The surface we were looking at belonged to a bacterial DUF4160 domain-containing protein. It was a patch of short helices and loops, with a run of acidic side chains set beside several greasy ones.

The target had this sequence: MKEWKIELPLELSKELEECCEMGPIIDDNELRFLTEEVVDRIKGLKIEIFSNEHPPPHFRVCYSGECNNFTIKDCEALNGNALSSYFRNIKKWHKKNKDLLISFWNKKRPEDCVVGEYRE

The binder, a helical miniprotein of 93 residues, began as: SEKEREILRRLAKRNMREYEKKYGKKLDSEKTLGEALFINRYLLKAARQGITDPKKLEKEILDLYKKNNVLIQAGIKEMLPDMIDDIIEYAKQ

Predicted complex (target, then binder):
Amino acid sequence: MKEWKIELPLELSKELEECCEMGPIIDDNELRFLTEEVVDRIKGLKIEIFSNEHPPPHFRVCYSGECNNFTIKDCEALNGNALSSYFRNIKKWHKKNKDLLISFWNKKRPEDCVVGEYRE
Amino acid sequence: SEKEREILRRLAKRNMREYEKKYGKKLDSEKTLGEALFINRYLLKAARQGITDPKKLEKEILDLYKKNNVLIQAGIKEMLPDMIDDIIEYAKQ
Repeated sequence: MKEWKIELPLELSKELEECCEMGPIIDDNELRFLTEEVVDRIKGLKIEIFSNEHPPPHFRVCYSGECNNFTIKDCEALNGNALSSYFRNIKKWHKKNKDLLISFWNKKRPEDCVVGEYRE
Repeated sequence: SEKEREILRRLAKRNMREYEKKYGKKLDSEKTLGEALFINRYLLKAARQGITDPKKLEKEILDLYKKNNVLIQAGIKEMLPDMIDDIIEYAKQ
């Protein structure tokens, strides 16, 4: 199945990367512990927006060698437990950046993409 | 790299031992080491990008903690100047 994707600008990816590098959020008070194991993970966070031939588009987060896909609407994980330690970090970032995700896809989706703008 | 990671770890542990000797206080070794390693990696990345002003680096670390609503572990503020000097010197190699 064909996939069309765009990569978010570094400034958006860097914000989530910095959030994740400060450790997984473990409770509703945003408590974090920076253990040696957490800090020793391979760094490098990437965010993509993608679609196959069937709408809607989704966003993908790759961090420390793991990737998961998330719905743009509610930030629900689509690929099981990959990155589950960071789901709260990703949801916090999504709440702040959802409109920018939508705007970026609608403006920059690949020219040959058969899927149109994302509308809720 | 693995060797670089171990060097950063040894530098962090040295700063923690020096703090404990100077102030006669024990640190939470697990949490403080994690934060010190995070800080050392941030500092090394910044130094390799040419950012080496100690006051700017200290402010950036503290601002990053505030931005993320993280309470800084006891001893980290006192260690920061020496940590910064150590990492800037290491980055010259």

On the target, the patch took in helical residues K14, E21 and M22, a loop from N29 to T35, helical residues E36, E37, V39 and D40, and I42 just beyond. Every structure and every change in binding here came from computer prediction, and none from the bench. Each mutant was built on the best design so far, which I'll call the reference, and compared with it. The starting design, our first reference, could not be placed on the target with any confidence.

Introducing R5H/Y65N into the binder lowered its predicted affinity. The swaps took a positive charge from the first helix and an aromatic ring from the third. Neither design had a trustworthy position on the target, so there were no contacts to explain the drop, and we stayed with the starting sequence.

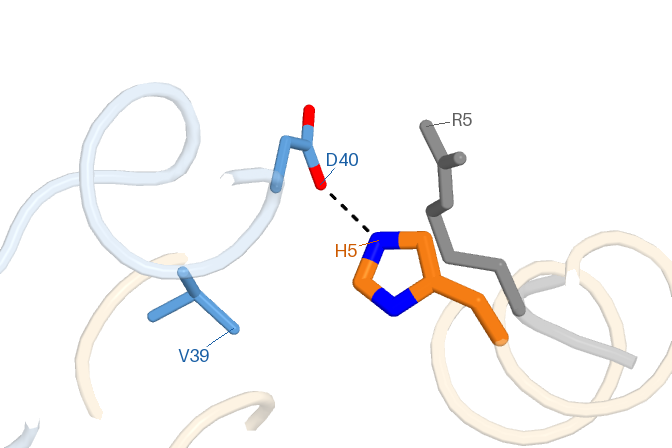
R5H is shown near target V39 and D40, with the old side chain gray, the new one orange and the target's residues blue. These views use one predicted model apiece and draw its polar contacts as dashes; the text goes by what most predictions agree on, which may be fewer bonds.

When the binder took on E30N, the result was an improvement in predicted binding. The design now settled into a definite pose, with this asparagine in its second helix resting against target T35. Target E36 and E37 came next along the chain, so removing a negative charge here may have eased the approach. This became the reference.

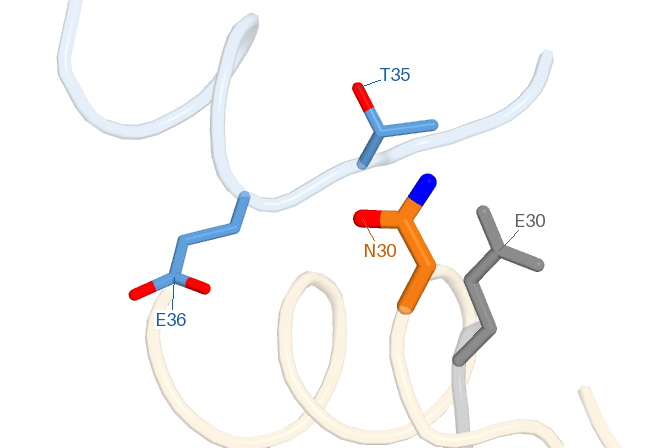
Binder E30N is shown with target T35 and E36.

Next came R5K/N68D, and the computed verdict was a badly impaired binder. In the reference, binder R5 formed a salt bridge with target D40, while binder N68, in the third helix, lay against target M22 and made a backbone hydrogen bond to target R32. The mutant had no reliable pose. Lysine kept the charge, whereas aspartate brought a new one beside a greasy methionine, which made N68D my suspect, though the two were never separated. We kept neither.

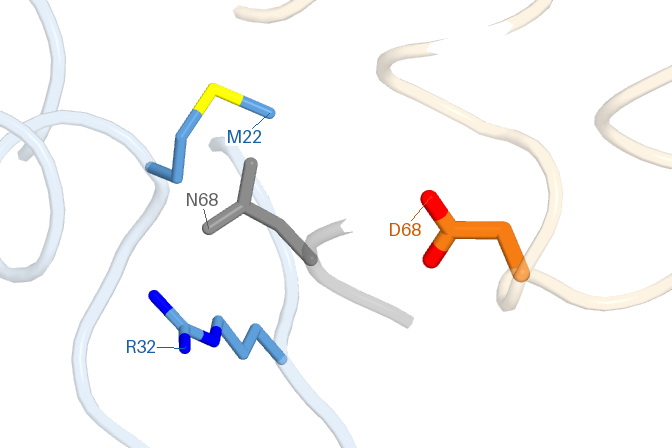
N68D, laid onto the earlier design's pose, is shown with target M22 and R32.

Under G34A, the modelled interface became much weaker. Binder G34, in the second helix, only grazed target L34, T35, E36 and V39, yet with a single methyl group added the binder could no longer be placed confidently. I inferred that glycine let the helix come close where a side chain had little room. The glycine stayed.

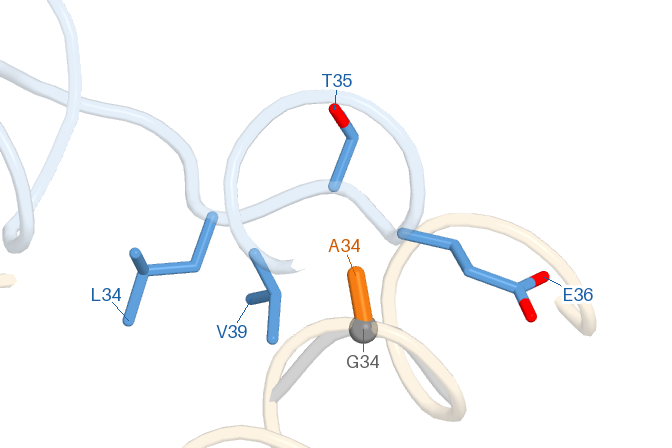
G34A, overlaid on the earlier design's pose, is shown with target L34, T35, E36 and V39.

For R41M/N68Y/N69E, the predicted effect was strongly unfavorable. Binder R41, in the second helix, had leaned on target V39, hydrogen-bonded to its backbone and paired with target D40. Binder N68 had sat against target M22, and binder N69, in the following loop, had touched target E30 and hydrogen-bonded to the backbone of target N29. No dependable pose survived. The lost charge, the bulky ring or the new acid beside an acid could each have been responsible, and all were dropped.

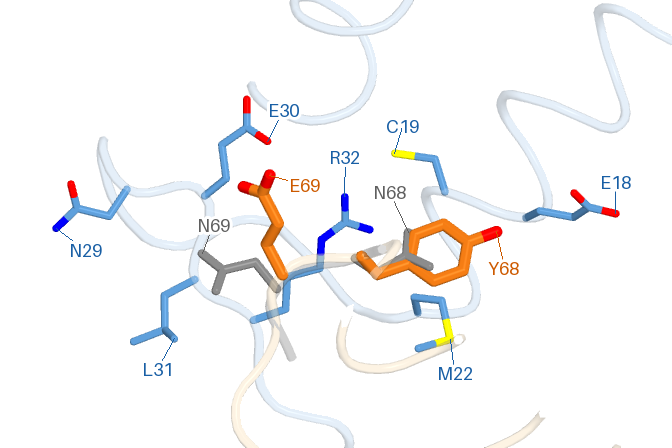
N68Y/N69E, laid onto the earlier design's pose, is shown with target residues including M22, N29, E30 and R32.

Putting R9L into the binder cut its predicted affinity sharply. Binder R9 had reached from the first helix to form a salt bridge with target E36. Leucine could offer that carboxylate neither charge nor hydrogen bonds, and the mutant's placement became uncertain. That suggested the charge pair helped hold the binder in position, and R9 remained.

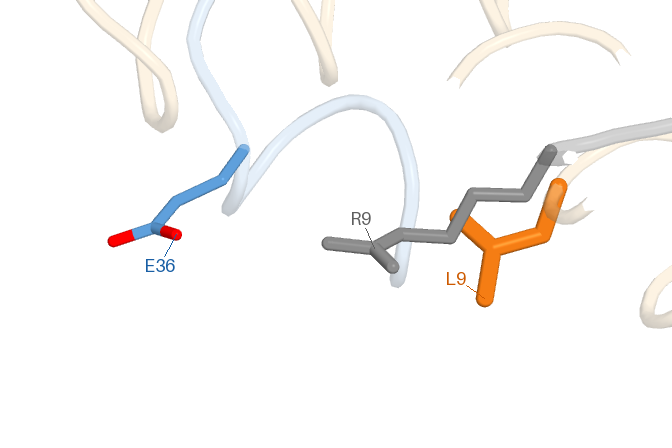
Binder R9L is shown with target E36.

With L64F, the result was a large loss of predicted binding. Binder L64, in the third helix, had nestled against target M22, and the phenylalanine version found no convincing way to sit. Both side chains were hydrophobic, so the likelier problem was shape, with a broad, rigid ring fitting poorly in the leucine's space. The reference was unchanged.

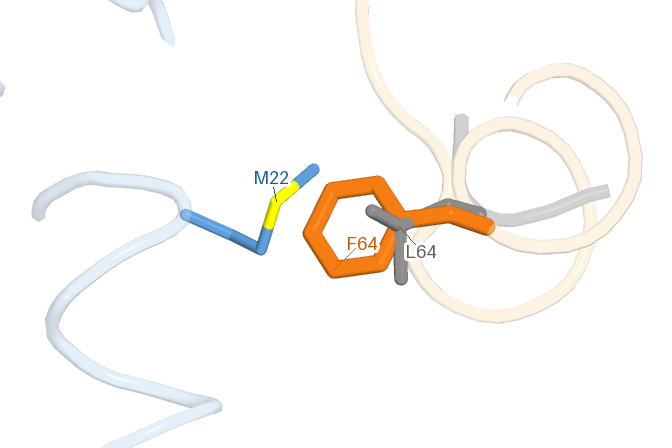
L64F, overlaid on the earlier design's pose, is shown with target M22.

On R41Q/V70L, the computed verdict was a far poorer binder. Binder R41 had engaged target V39 and D40, and binder V70, in the loop, had rested on target L34. The mutant lacked a well-defined pose. Glutamine could not make the salt bridge, and leucine may have crowded the loop. Both mutants that removed R41 had fared badly, but each carried other swaps, so the case against losing it was circumstantial. We set this pair aside.

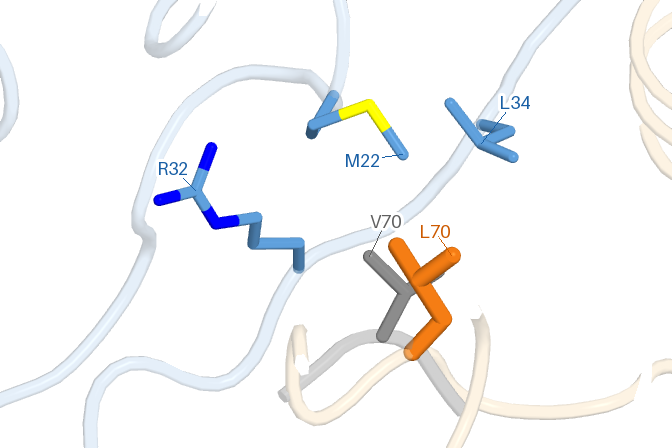
Binder V70L is shown with target M22, R32 and L34.

Under E35D, the predicted interface became stronger. Binder E35, in the second helix, had lain against target L34, and the shorter aspartate only brushed it. Elsewhere, binder L71 lost its contact with target F33. Those changes did not explain a gain, but the mutant became the reference, carrying E30N and E35D.

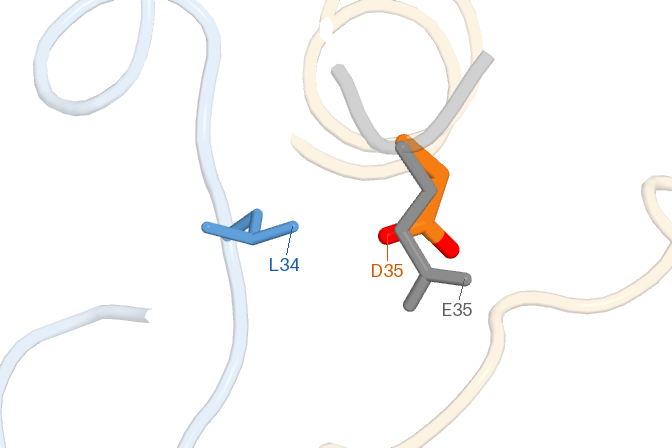
Binder E35D is shown with target L34.

The effect of R9M was unfavorable for predicted binding. In this reference, binder R9 formed salt bridges with both target E36 and D40. Methionine still touched E36 but could not pair with its charge, and binder R5 picked up a salt bridge to E36 without making good the loss. Together with R9L, this suggested that position 9 needed its positive charge as well as its reach. We kept the arginine.

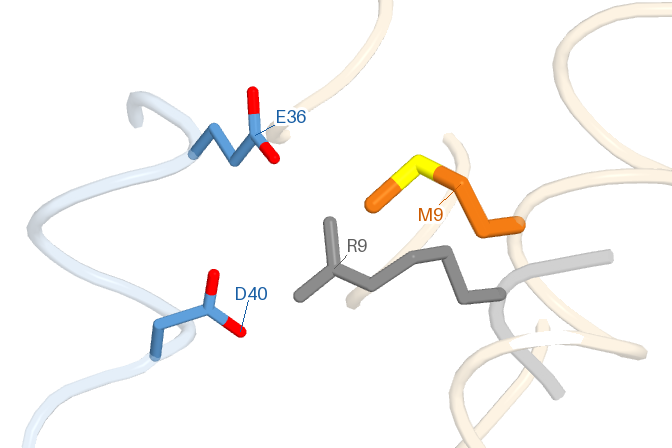
Binder R9M is shown with target E36 and D40.

Introducing L37K/F38W raised the binder's predicted affinity. Both sites lay in the second helix. Binder L37 had made only glancing contact with target E36, V39 and D40, whereas lysine lay along E36 and formed salt bridges with E36 and D40. Binder F38 had covered target M22 and L34; tryptophan kept those, reached V39 and hydrogen-bonded to the backbone of target E21.

There were costs: binder R9 let go of target D40, binder N30 lost a hydrogen bond to target E37, and binder N69 lost one to the backbone of target E30. Still, a positive charge among acids and a larger ring on a greasy patch both made chemical sense. Neither swap could be credited alone, and both went into the reference.

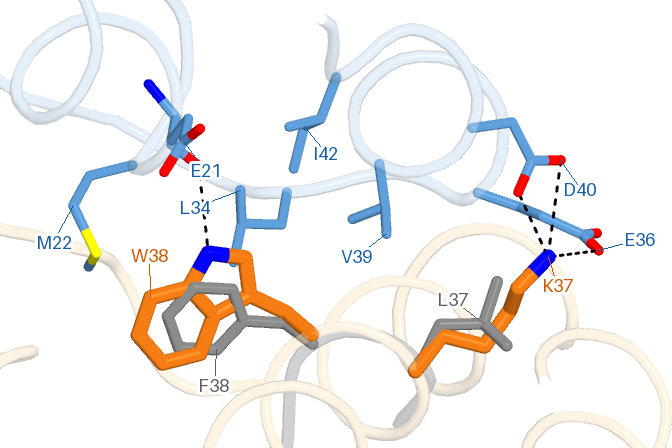
L37K/F38W is shown with target E21, M22, L34, E36, V39, D40 and I42.

When the binder took on N30E/Y65F, predicted binding improved. Back at glutamate, binder position 30 kept its contact with target T35 and its hydrogen bonds to the backbone of target E36. It also pressed against E36 and bonded to the backbone of E37, though this put its charge close to that of E36. In the third helix, binder Y65 had scarcely reached target L34, while phenylalanine sat properly against it. Binder R41 gained a salt bridge with target E21, and binder N69 recovered its bond to the backbone of target E30.

So an acid at position 30 was tolerable in this setting, whatever it had done at the start. The closer fit of F65 might have outweighed the repulsion, but the swaps were not tested apart. Both were carried forward.

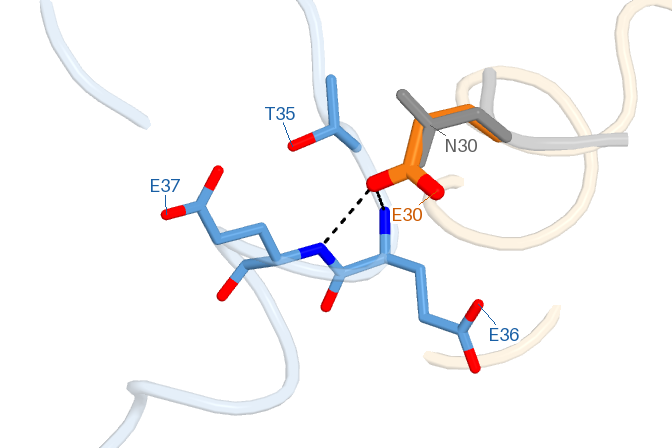
Binder N30E is shown with target T35, E36 and E37.

For Y23T, the computed verdict was a roughly equivalent binder. This position in the binder's first helix had no lasting contact with the target as either tyrosine or threonine, which probably explained the indifference. The reference stood.

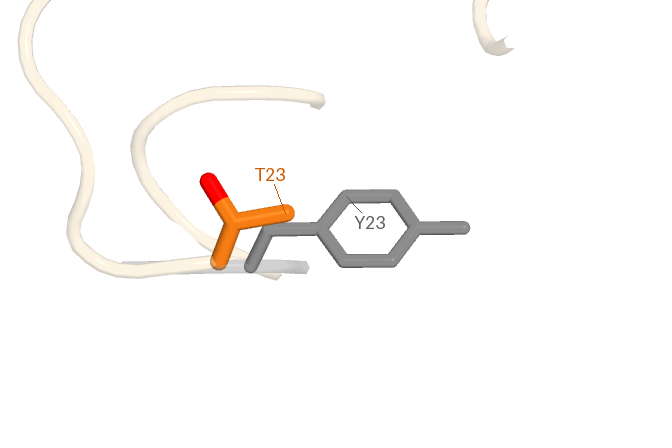
Binder Y23T is shown, with no target residue close enough to draw.

Under M83L, the modelled interface became neither clearly stronger nor weaker. The swap exchanged one hydrophobic residue for another in the binder's fourth helix, and neither engaged the target consistently. It was not carried forward.

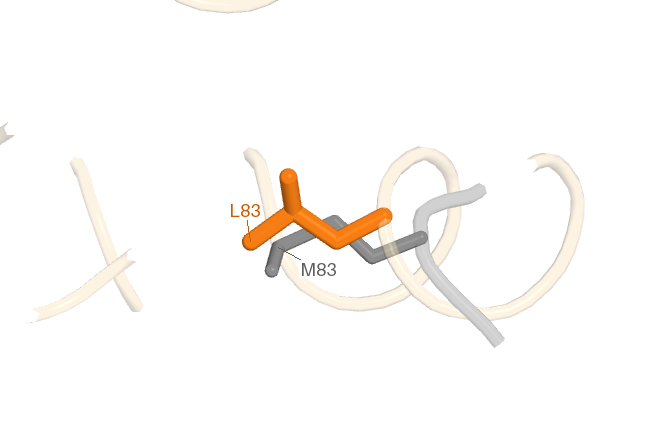
Binder M83L is shown without target residues, as none lay near enough.

The effect of E30N/D35E/L71Y was favorable for predicted binding. Asparagine at binder position 30 gave up some packing but removed the like-charge encounter with target E36, kept its bonds to that residue's backbone and hydrogen-bonded to target E37. Glutamate at binder position 35 regained close contact with target L34, along with a hydrogen bond between their backbones. In the binder's loop, Y71 kept the backbone pairing that leucine had made with target R32 and added contact with target F33.

Meanwhile, binder R41 left target E21 and I42 for D40 and the backbone of V39, and binder N69 lost its bond to the backbone of target E30. No single swap could claim the gain, and since E35D had helped earlier, I would not declare a general preference at position 35. This mutant became the reference.

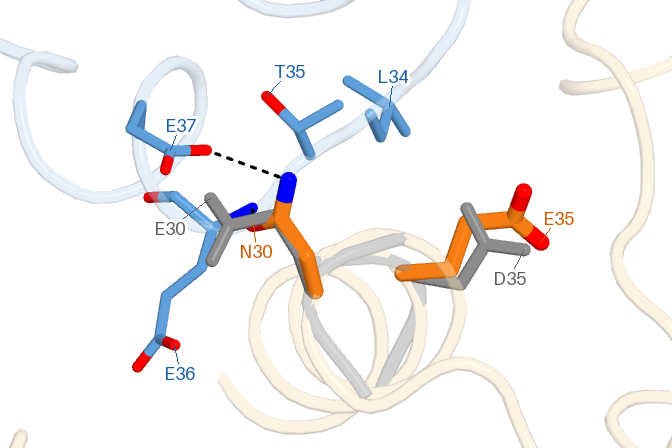
Binder E30N/D35E is shown with target L34, T35, E36 and E37.

Introducing R5W left the predicted affinity about where it was. Binder R5 had only skimmed target D40 and I42, while tryptophan lay against V39 and hydrogen-bonded to D40. However, binder R41 gave up its bonds to D40 and the backbone of V39, turning back to target E21. The gains and losses may simply have cancelled, and we kept R5.

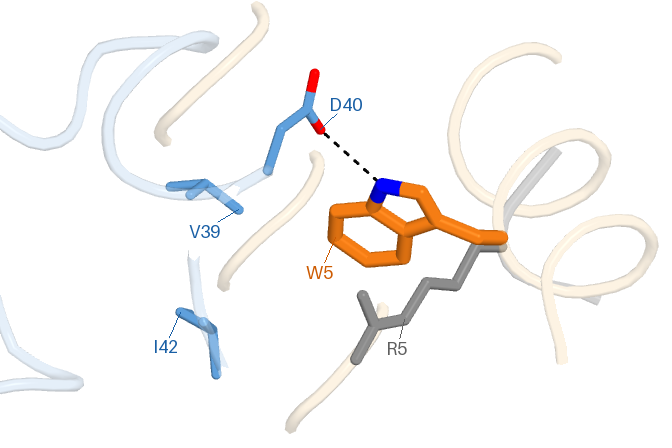
Binder R5W is shown with target V39, D40 and I42.

The best design overall therefore differed from the start by E30N/L37K/F38W/Y65F/L71Y. It was predicted to bind far better, with a confidently modelled interface.

Its sequence was: SEKEREILRRLAKRNMREYEKKYGKKLDSNKTLGEAKWINRYLLKAARQGITDPKKLEKEILDLFKKNNVYIQAGIKEMLPDMIDDIIEYAKQ

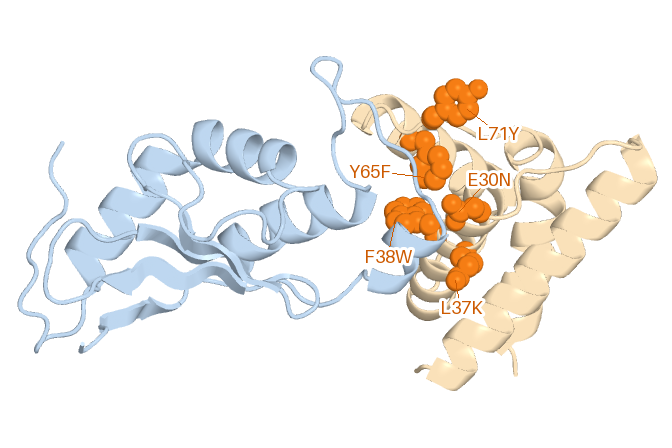
The final complex is shown with the target pale blue, the binder pale orange and the side chains that differ from the start as orange spheres.

So what did this target want? The predictions favored positive side chains facing its E36 and D40, supplied by binder R9, K37 and R41, with the clearest evidence for R9. They favored hydrophobic cover for target M22, L34 and V39, shared among binder W38, L64, F65 and V70. They favored glycine at binder position 34 and, less firmly, a neutral hydrogen-bonding residue at 30. Along the target's loop, the favored design used binder N68, N69 and Y71 to hydrogen-bond with R32 through the backbone, with the tyrosine ring against target F33.

The predictions argued against a hydrophobic replacement for binder R9, even a methyl group at 34, and an aromatic ring at 64. Changes at binder positions 41 and 68 to 70 looked risky, though they were only tried in combination. The swaps tried at 23 and 83, away from the interface, made little difference. Above all, the predictions favored a binder that met the target's acids with positive charge and covered its greasy residues without crowding them.